User: My target is a ubiquitin-like protease family profile domain-containing protein from Perkinsus olseni, possibly just one domain of it: MAHKLWVQVGDRGATNYDRRSLTTEGGAVNVGIIDLWMFLLYRRFSESMEEPQETAMATWVFRNGTSRQFATATSTLSTVLQPLNNGAGHFVGAIRHQGQLFYVDSLNLPINETVRRSLNELFGPNRMYIRLGVQRQGADGNLCGLHVLAHMTELMLSESTPSQVAATNFDEGMMREHVFRCLRDHEARRFPKLDIDSRLVLPEHFPNSVEVV

The starting design is a 63-residue minibinder: MELNLEELKAQMKEIAKSTDEEELAEMIEEMENILPYFTPENKEVIKELIEFVKKKLKERRKR

Computed backbone of the complex, before any changes:
């Protein structure tokens, strides 16, 4: 039955509806998958740190007005990770890292009013964002949510800078299976990267740009 | 893709209408901190934007 639990980690979980969004080829992962991944990433990060830190991770995809308490609670933190939905089924990422604001969008779409309001609620208005020059997602894959998770996970679990994370060539063909195995195993792990020696064509990346939001 | 200086100046001019002196100074600092992330060509656009905002701040302080 679609609403039965597939995976449960403490009081958080994913249903068979959520699993289908992940395992259906060409389908978009839903908020249930993204939320559980972010919870696992938060848990792994918070459990491994000697000092729980200048870092917060949203364990819910941001919804207008529903994350104000998170924004207030994290206002002084140097690192904040927040997945967002643009209101039209497209997932993007907002990142504060060491005090600097970044924005991740694997389709490089203009920031719409829904995203603008979300960013303003989260970090305040009139802020300078670096739109990271990330890998362009492949056509027809509906991989935006997975790209958000890939970049946020790489940023937190590697010693890479945001620029090095953006320059990463993720293996899009392996993303769904990777997340499936990680959620089953209850552990957020870094996403698989393309093997340069086996690739004839590397993915395109957007250039870095600036957003004032 | 190249940053559009005139578009950025227009945005900053509008923002300046609703921001105080401290907020403008913070934005200048933010712009300086982002420079390492850009190509030399776009870095020059941002530097010019920084000088534009510094001029606006200086004009505000004289009033």
């Amino acid at each position: 039955m679609a609403h039965k639990l597939w995976v449960q980690v403490g009081d958080r979980g994913a249903t068979n509806y959520d699993r289908r969004s992940l395992t259906t080829e060409g389908g978009a992962v839903n908020v249930g998958i993204i939320d559980l991944w972010m919870f696992l990433l938060y848990r792994r990060f918070s459990e491994s740190m000697e000092e729980p830190q200048e870092t917060a991770m949203a364990t819910w995809v941001f919804r207008n007005g529903t994350s104000r308490q998170f924004a207030t609670a994290t206002s002084t933190l140097s690192t904040v990770l927040q997945p967002l939905n643009n209101g039209a089924g497209h997932f993007v990422g907002a990142i504060r890292h060491q005090g600097q604001l970044f924005y991740v969008d694997s389709l490089n779409l203009p920031i719409n009013e829904t995203v603008r309001r979300s960013l303003n609620e989260l970090f305040g208005p009139n802020r300078m964002y670096i739109r990271l020059g990330v890998q362009r997602q492949g056509a027809d894959g509906n991989l935006c949510g997975l790209h958000v998770l890939a970049h946020m996970t790489e940023l937190m679990l590697s010693e890479s800078t945001p620029s090095q994370v953006a320059a990463t060539n993720f293996d899009e063909g392996m993303m769904r299976e990777h997340v499936f195995r990680c959620l089953r195993d209850h552990e957020a792990r870094r996403f698989p990267k393309l093997d340069i020696d086996s690739r004839l064509v590397l993915p395109e990346h957007f250039p870095n740009s600036v957003e004032v939001v | 893709m190249e940053l559009n200086l005139e578009e950025l100046k227009a945005q900053m001019k509008e923002i300046a209408k609703s921001t105080d002196e401290e907020e403008l100074a913070e934005m200048i600092e933010e712009m300086e901190n982002i420079l390492p992330y850009f190509t030399p060509e776009n870095k020059e656009v941002i530097k010019e934007l920084i000088e534009f905002v510094k001029k606006k701040l200086k004009e505000r302080r004289k009033r």

How does it sit?

Advisor: The complexes are computer models, so both structures and binding outcomes are predicted rather than measured. Here, residues numbered up to 63 are the binder's, and higher ones the target's.

The binder lies mostly against target strands. On helix 2, E30 forms a salt bridge with R127, while M31, I34 and Y37 cover a patch including F102, M128 and I130. F38, in the following loop, reaches I130 and N208 through V210. Binder M1 and L3 meet P207, S209 and V210, and I15 and T19 rest against N126.

User: Say we put L3→Q into the binder. Gain, loss, or no real change?

Advisor: A predicted loss. Loop residue L3 rests on S209 and V210, and with glutamine the binder cannot be placed reliably. A polar amide probably suits that valine less well.

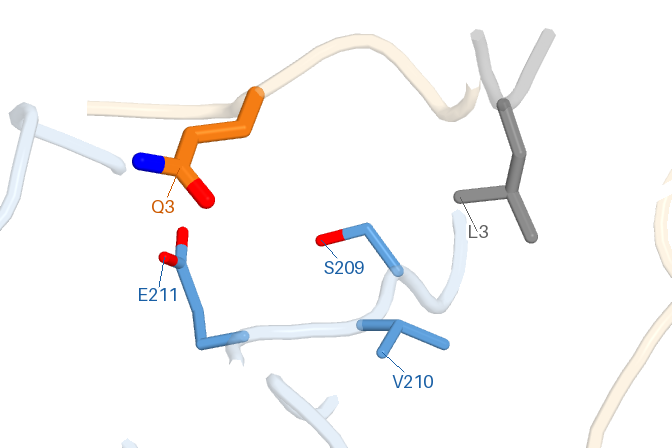
L3→Q overlaid on the earlier pose near target S209, V210 and E211, with the old side chain gray, the new orange and target residues blue. Dashes in these pictures mark polar contacts in a single prediction; some don't hold up in repeat predictions, and the text doesn't count them.

User: If I skip M1→Q + N33→G, do I miss a better binder?

Advisor: Yes, predicted binding improves, making this the working design. Loop residue Q1 lies against P207 as methionine does, and position 33 on helix 2 still only grazes Q100. These contacts don't explain the gain.

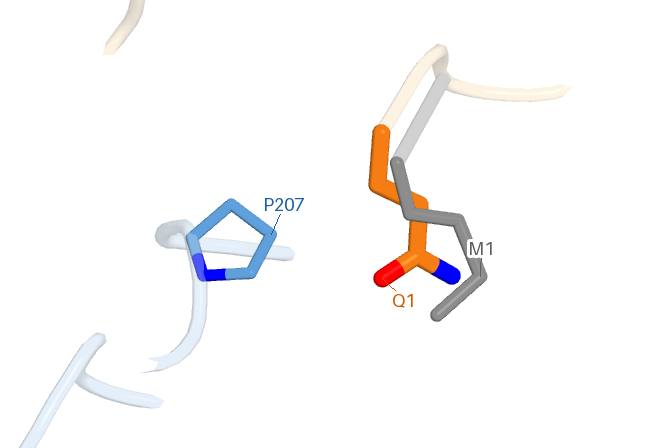
M1→Q beside target P207.

User: With F38→E, does the binder hold on more firmly?

Advisor: No, far less firmly in the prediction. The ring covers I130, N208, S209 and V210, whereas glutamate yields no dependable pose. Burying a charge on that partly hydrophobic surface is probably costly.

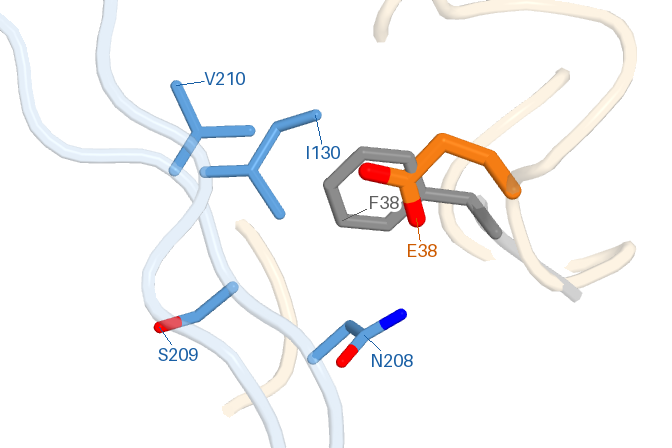
F38→E overlaid on the earlier pose among target I130, N208, S209 and V210.

User: What happens when the binder carries Q11→K?

Advisor: Binding is predicted to improve, so K11 is kept. On helix 1, glutamine hardly reaches V212, while lysine settles against it, plausibly using its long hydrocarbon stem.

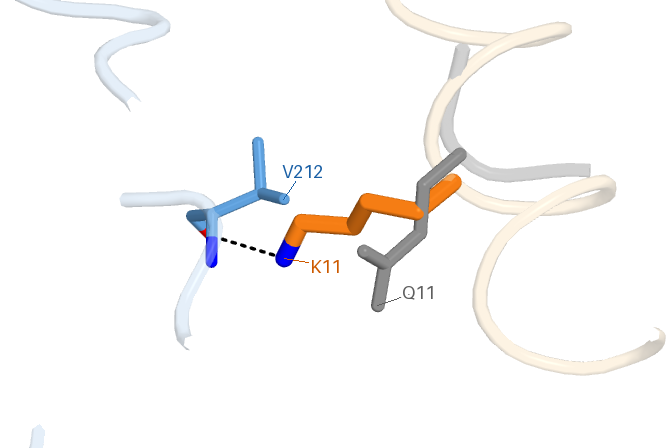
Q11→K beside target V212.

User: Suppose we introduce L3→E + L8→M + I15→K. Gain, loss, or neither?

Advisor: A large predicted loss, with no reliable placement. In the working design, L3 contacts S209 and V210, while on helix 1, L8 brushes V210 and I15 meets N126 and V212. Two new charges near valines may be responsible, but their effects aren't separated.

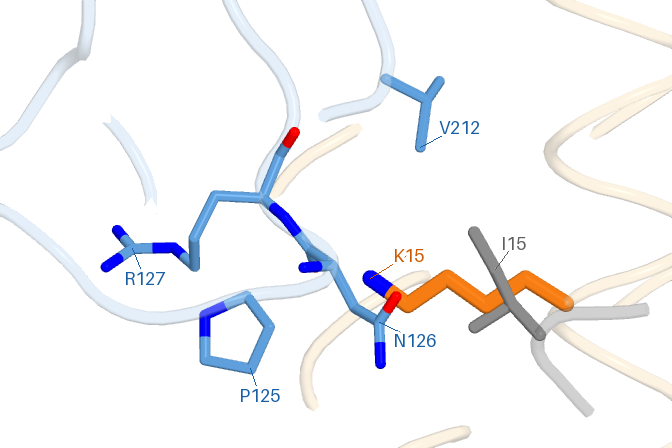
I15→K overlaid on the earlier pose near target P125, N126, R127 and V212.

User: Would dropping E21→V + I34→A mean missing a better binder?

Advisor: No, predicted binding is about the same, so the working design stands. Both lie on helix 2, where position 21 has no lasting target contact either way. Alanine at 34 keeps I130 but gives up M128 and V210, suggesting that isoleucine's bulk is dispensable.

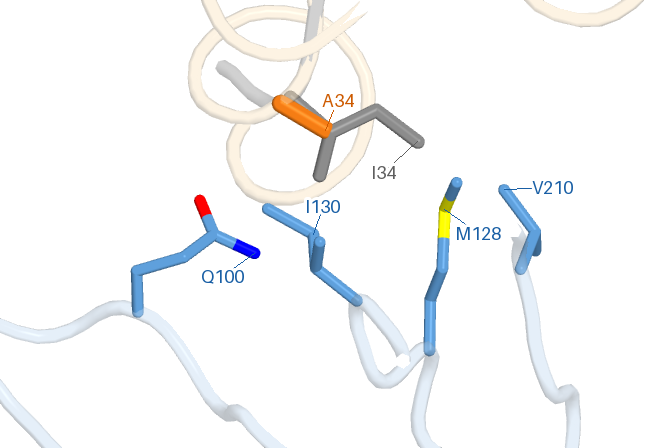
I34→A with target Q100, M128, I130 and V210.

User: Does M31→A + I46→L give a firmer hold?

Advisor: No, the computed hold is far weaker, and no trustworthy pose emerges. M31 normally leans on M128, and I46 on helix 3 just skims V210. Either mutation might disturb the interface or the binder's own packing.

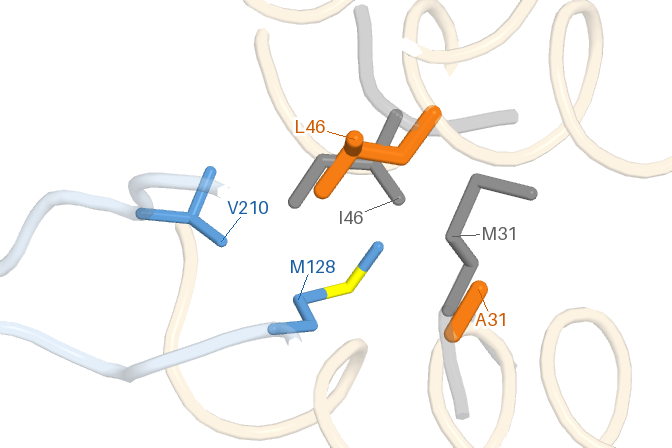
M31→A + I46→L with target M128 and V210.

User: How does binding respond to Q1→I + I15→N?

Advisor: It is predicted to deteriorate sharply. Q1 contacts P207, and I15 contacts N126 and V212, but the mutant has no convincing placement. Losing a hydrophobic side chain at 15 is a plausible cause, though not isolated.

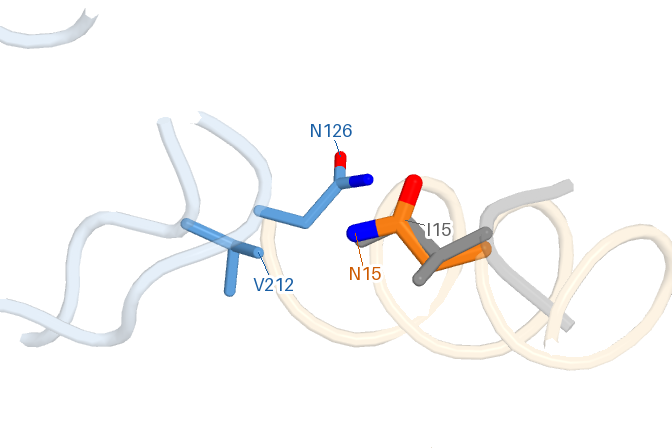
I15→N overlaid on the earlier pose near target N126 and V212.

User: Say we build in S18→T + E30→N + G33→Y. Gain, loss, or no change?

Advisor: A large predicted loss, leaving the pose uncertain. S18 on helix 1 only brushes N126, as G33 does Q100, but E30 pairs with R127 and hydrogen-bonds to the M128 backbone. Removing its charge could hurt, as could crowding from tyrosine.

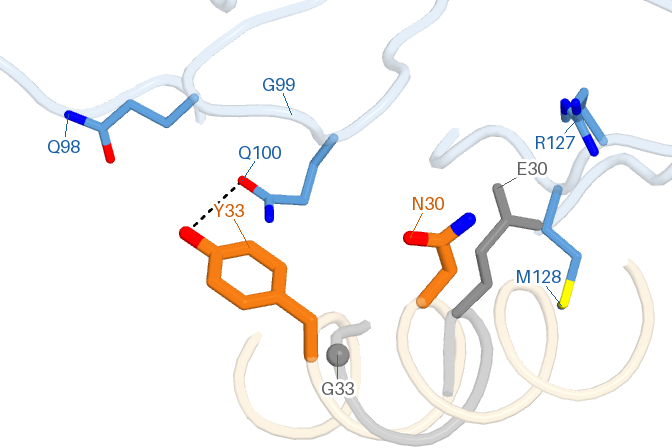
E30→N + G33→Y with target Q98, G99, Q100, R127 and M128.

User: If I leave out E30→D, am I missing an improvement?

Advisor: No, predicted binding falls steeply, and the binder finds no reliable position. Aspartate keeps the charge but is one carbon shorter, so in this design it may struggle to reach R127 and the M128 backbone.

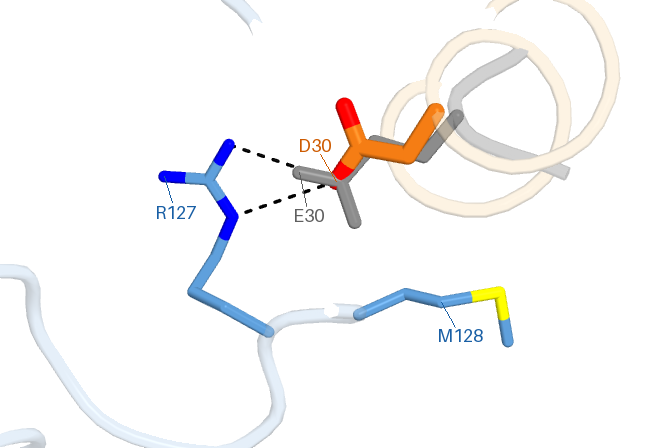
E30→D beside target R127 and M128.

User: Is the grip firmer with S18→K + I34→A + F38→L?

Advisor: No, it is modelled as far weaker. Position 18 loses its faint N126 contact, A34 retains I130 and adds a backbone hydrogen bond to Q100, and L38 only skims I130 and V210. The binder shifts, bringing L8 onto V212 and M12 and I46 onto M128, while L3 leaves S209 and I15 leaves V212. Since an earlier mutant tolerates A34, the missing ring is the likelier cause.

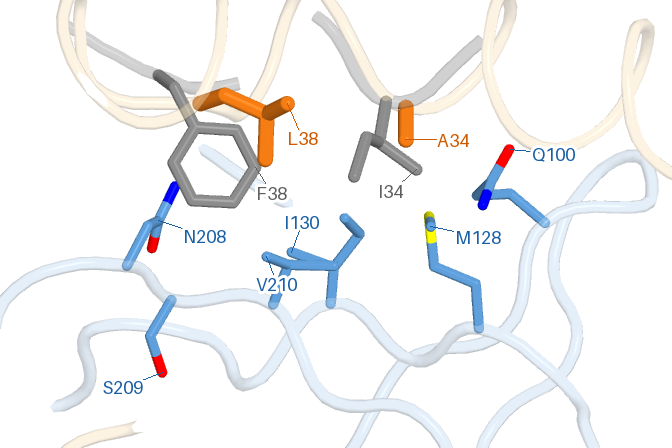
I34→A + F38→L with target Q100, M128, I130, N208, S209 and V210.

User: What does E26→Q + M27→L + I34→A do to binding?

Advisor: It is predicted to improve, and all three join the working design. On helix 2, E26 has no steady contact and M27 only grazes N126 and V212. Now Q26 lies against R127, and L27 against R127 and M128. That may outweigh A34 keeping only I130 and L3 leaving V210, though no single mutation can take the credit.

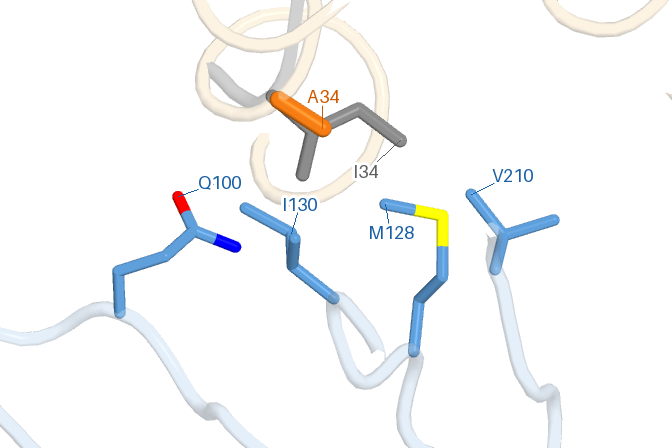
I34→A with target Q100, M128, I130 and V210.

User: Suppose we make M31→A alone. Gain, loss, or neither?

Advisor: No real predicted change, so M31 stays. Alanine still contacts M128. Binder M12 leaves V212, while Y37 gains L132 and S163, and E30 a backbone hydrogen bond to Q100. Methionine's length seems unnecessary in this design.

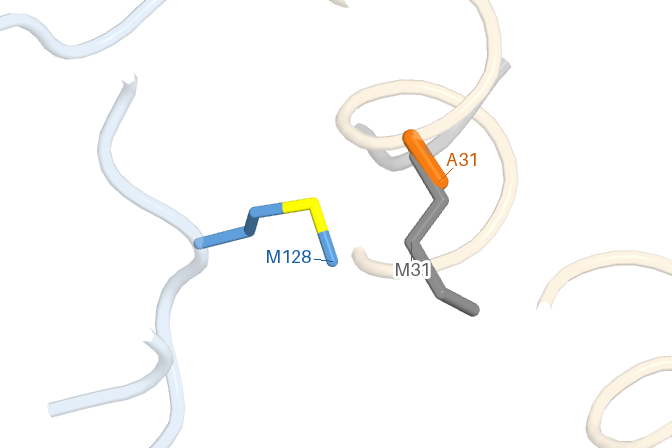
M31→A beside target M128.

User: Would omitting I46→T cost me a better binder?

Advisor: No, predicted binding drops greatly. Position 46 loses just a glancing V210 contact, but L8 also leaves V210, M12 leaves V212 and Q26 leaves R127, although E30 gains a backbone bond to Q100. Isoleucine may support the binder's core, which positions those residues.

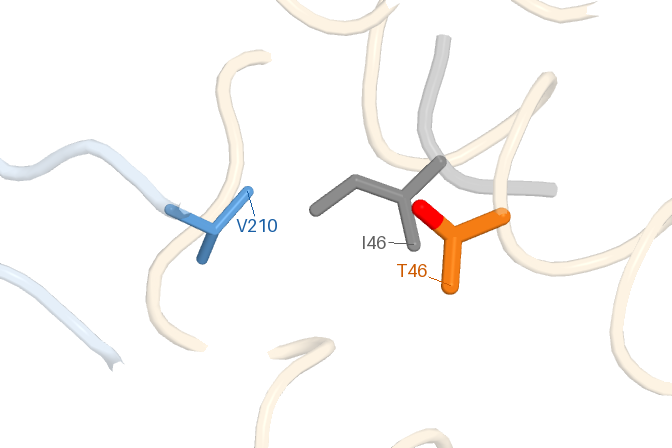
I46→T near target V210.

User: Does the binder hold more tightly with E30→R?

Advisor: No, less tightly by prediction. The salt bridge and M128 hydrogen bond disappear, and arginine sits near the equally positive R127, probably repelling it. L8, K11 and Q26 also lose contacts. A new backbone bond to Q100 and L3's return to V210 apparently don't compensate.

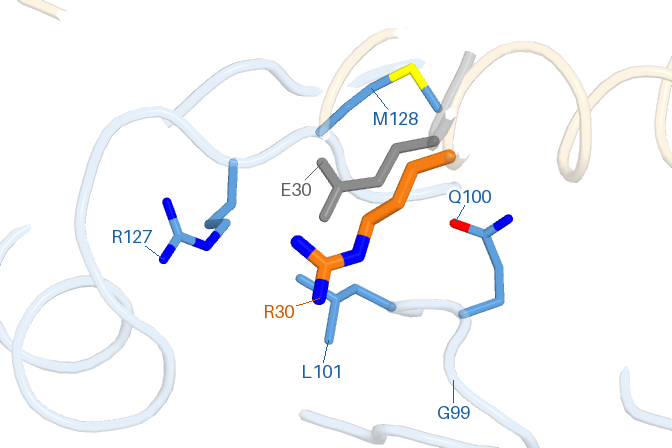
E30→R with target G99, Q100, L101, R127 and M128.

User: What happens with F38→W?

Advisor: Binding is expected to deteriorate severely. Phenylalanine fits against N208, S209 and V210, while tryptophan gives no dependable pose. The site seems to select for size and shape as well as hydrophobicity.

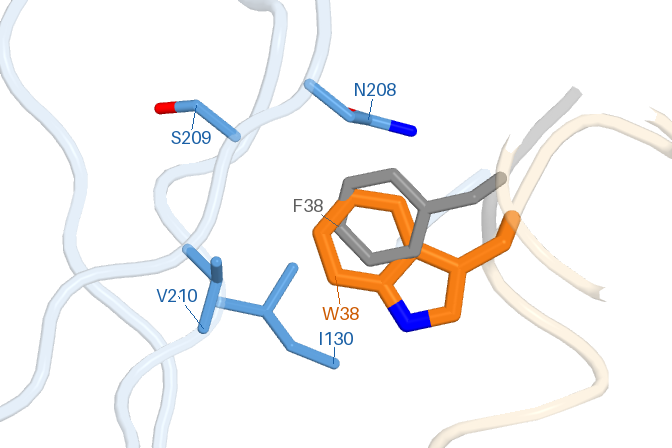
F38→W among target I130, N208, S209 and V210.

User: Say we add L3→D + I15→V + L27→H. Gain, loss, or no change?

Advisor: A predicted loss. Position 3 lets go of S209, and position 15 of N126 and V212. H27 trades packing against R127 and M128 for a hydrogen bond to the N126 backbone. Y37 gains S163, but K11, M12 and E30 lose contacts, so thinner packing overall may be the cause.

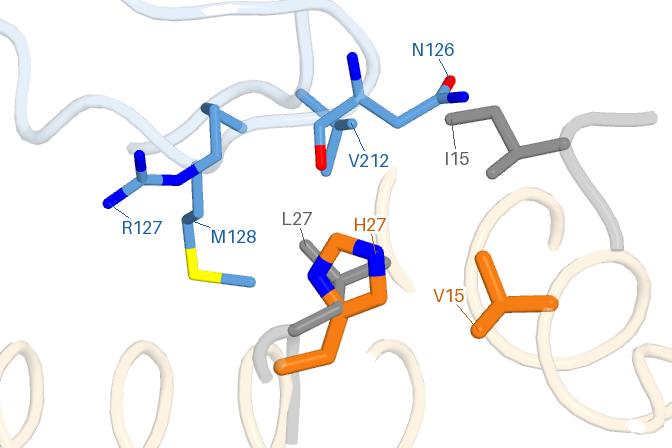
L27→H + I15→V with target N126, R127, M128 and V212.

User: If I skip E30→D on the current working design, do I miss a better binder?

Advisor: Yes, here predicted binding improves, and D30 is kept. It preserves glutamate's R127 packing and salt bridge and its M128 backbone bond, adding packing against M128 and a backbone hydrogen bond to Q100. The same mutation fares far worse without Q26, L27 and A34, so together they may let the shorter side chain reach its partners.

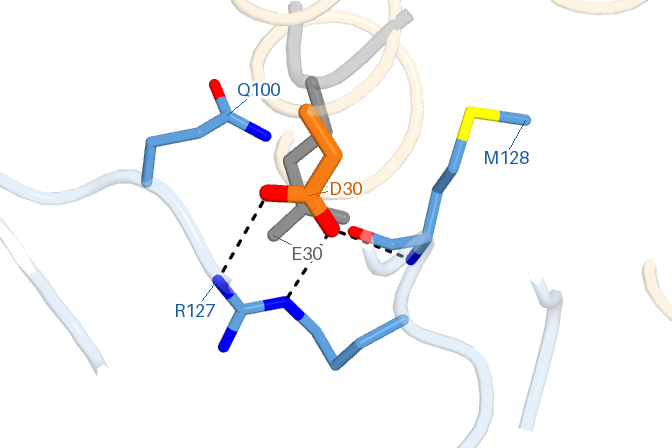
E30→D with target Q100, R127 and M128.

User: Which design comes out best overall?

Advisor: The one carrying M1→Q + Q11→K + E26→Q + M27→L + E30→D + N33→G + I34→A. It has a confidently modelled interface and is predicted to bind far better than the start: QELNLEELKAKMKEIAKSTDEEELAQLIEDMEGALPYFTPENKEVIKELIEFVKKKLKERRKR

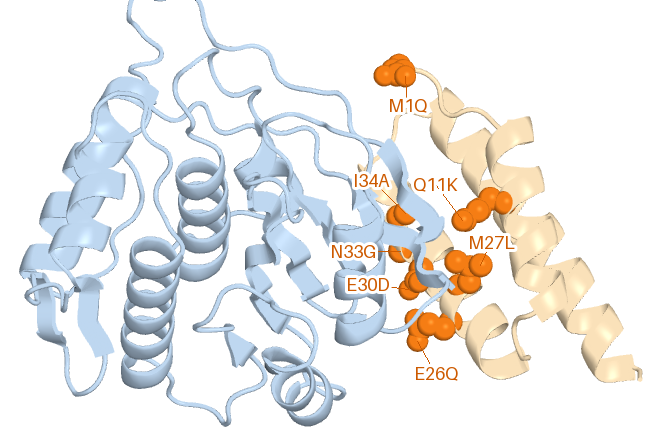
The final complex, with the target pale blue, the binder pale orange and side chains that differ from the start as orange spheres.

User: What does this target want from a binder?

Advisor: The predictions favor an acid at binder position 30, facing target R127 and the M128 backbone. Its best length depends on its neighbors: aspartate with Q26, L27 and A34, glutamate without them. They also favor phenylalanine at 38 against N208 through V210, and hydrocarbon contact from L3, L8, K11, M12 and I15 along S209, V210, V212 and N126. Y37 covers F102 and I130, though no mutant tests it. Positions 31 and 34 can be small in some settings.

The predictions argue against arginine at 30, glutamate, tryptophan and probably leucine at 38, polar residues at 3 and probably 15, and threonine at 46, even though that position hardly meets the target.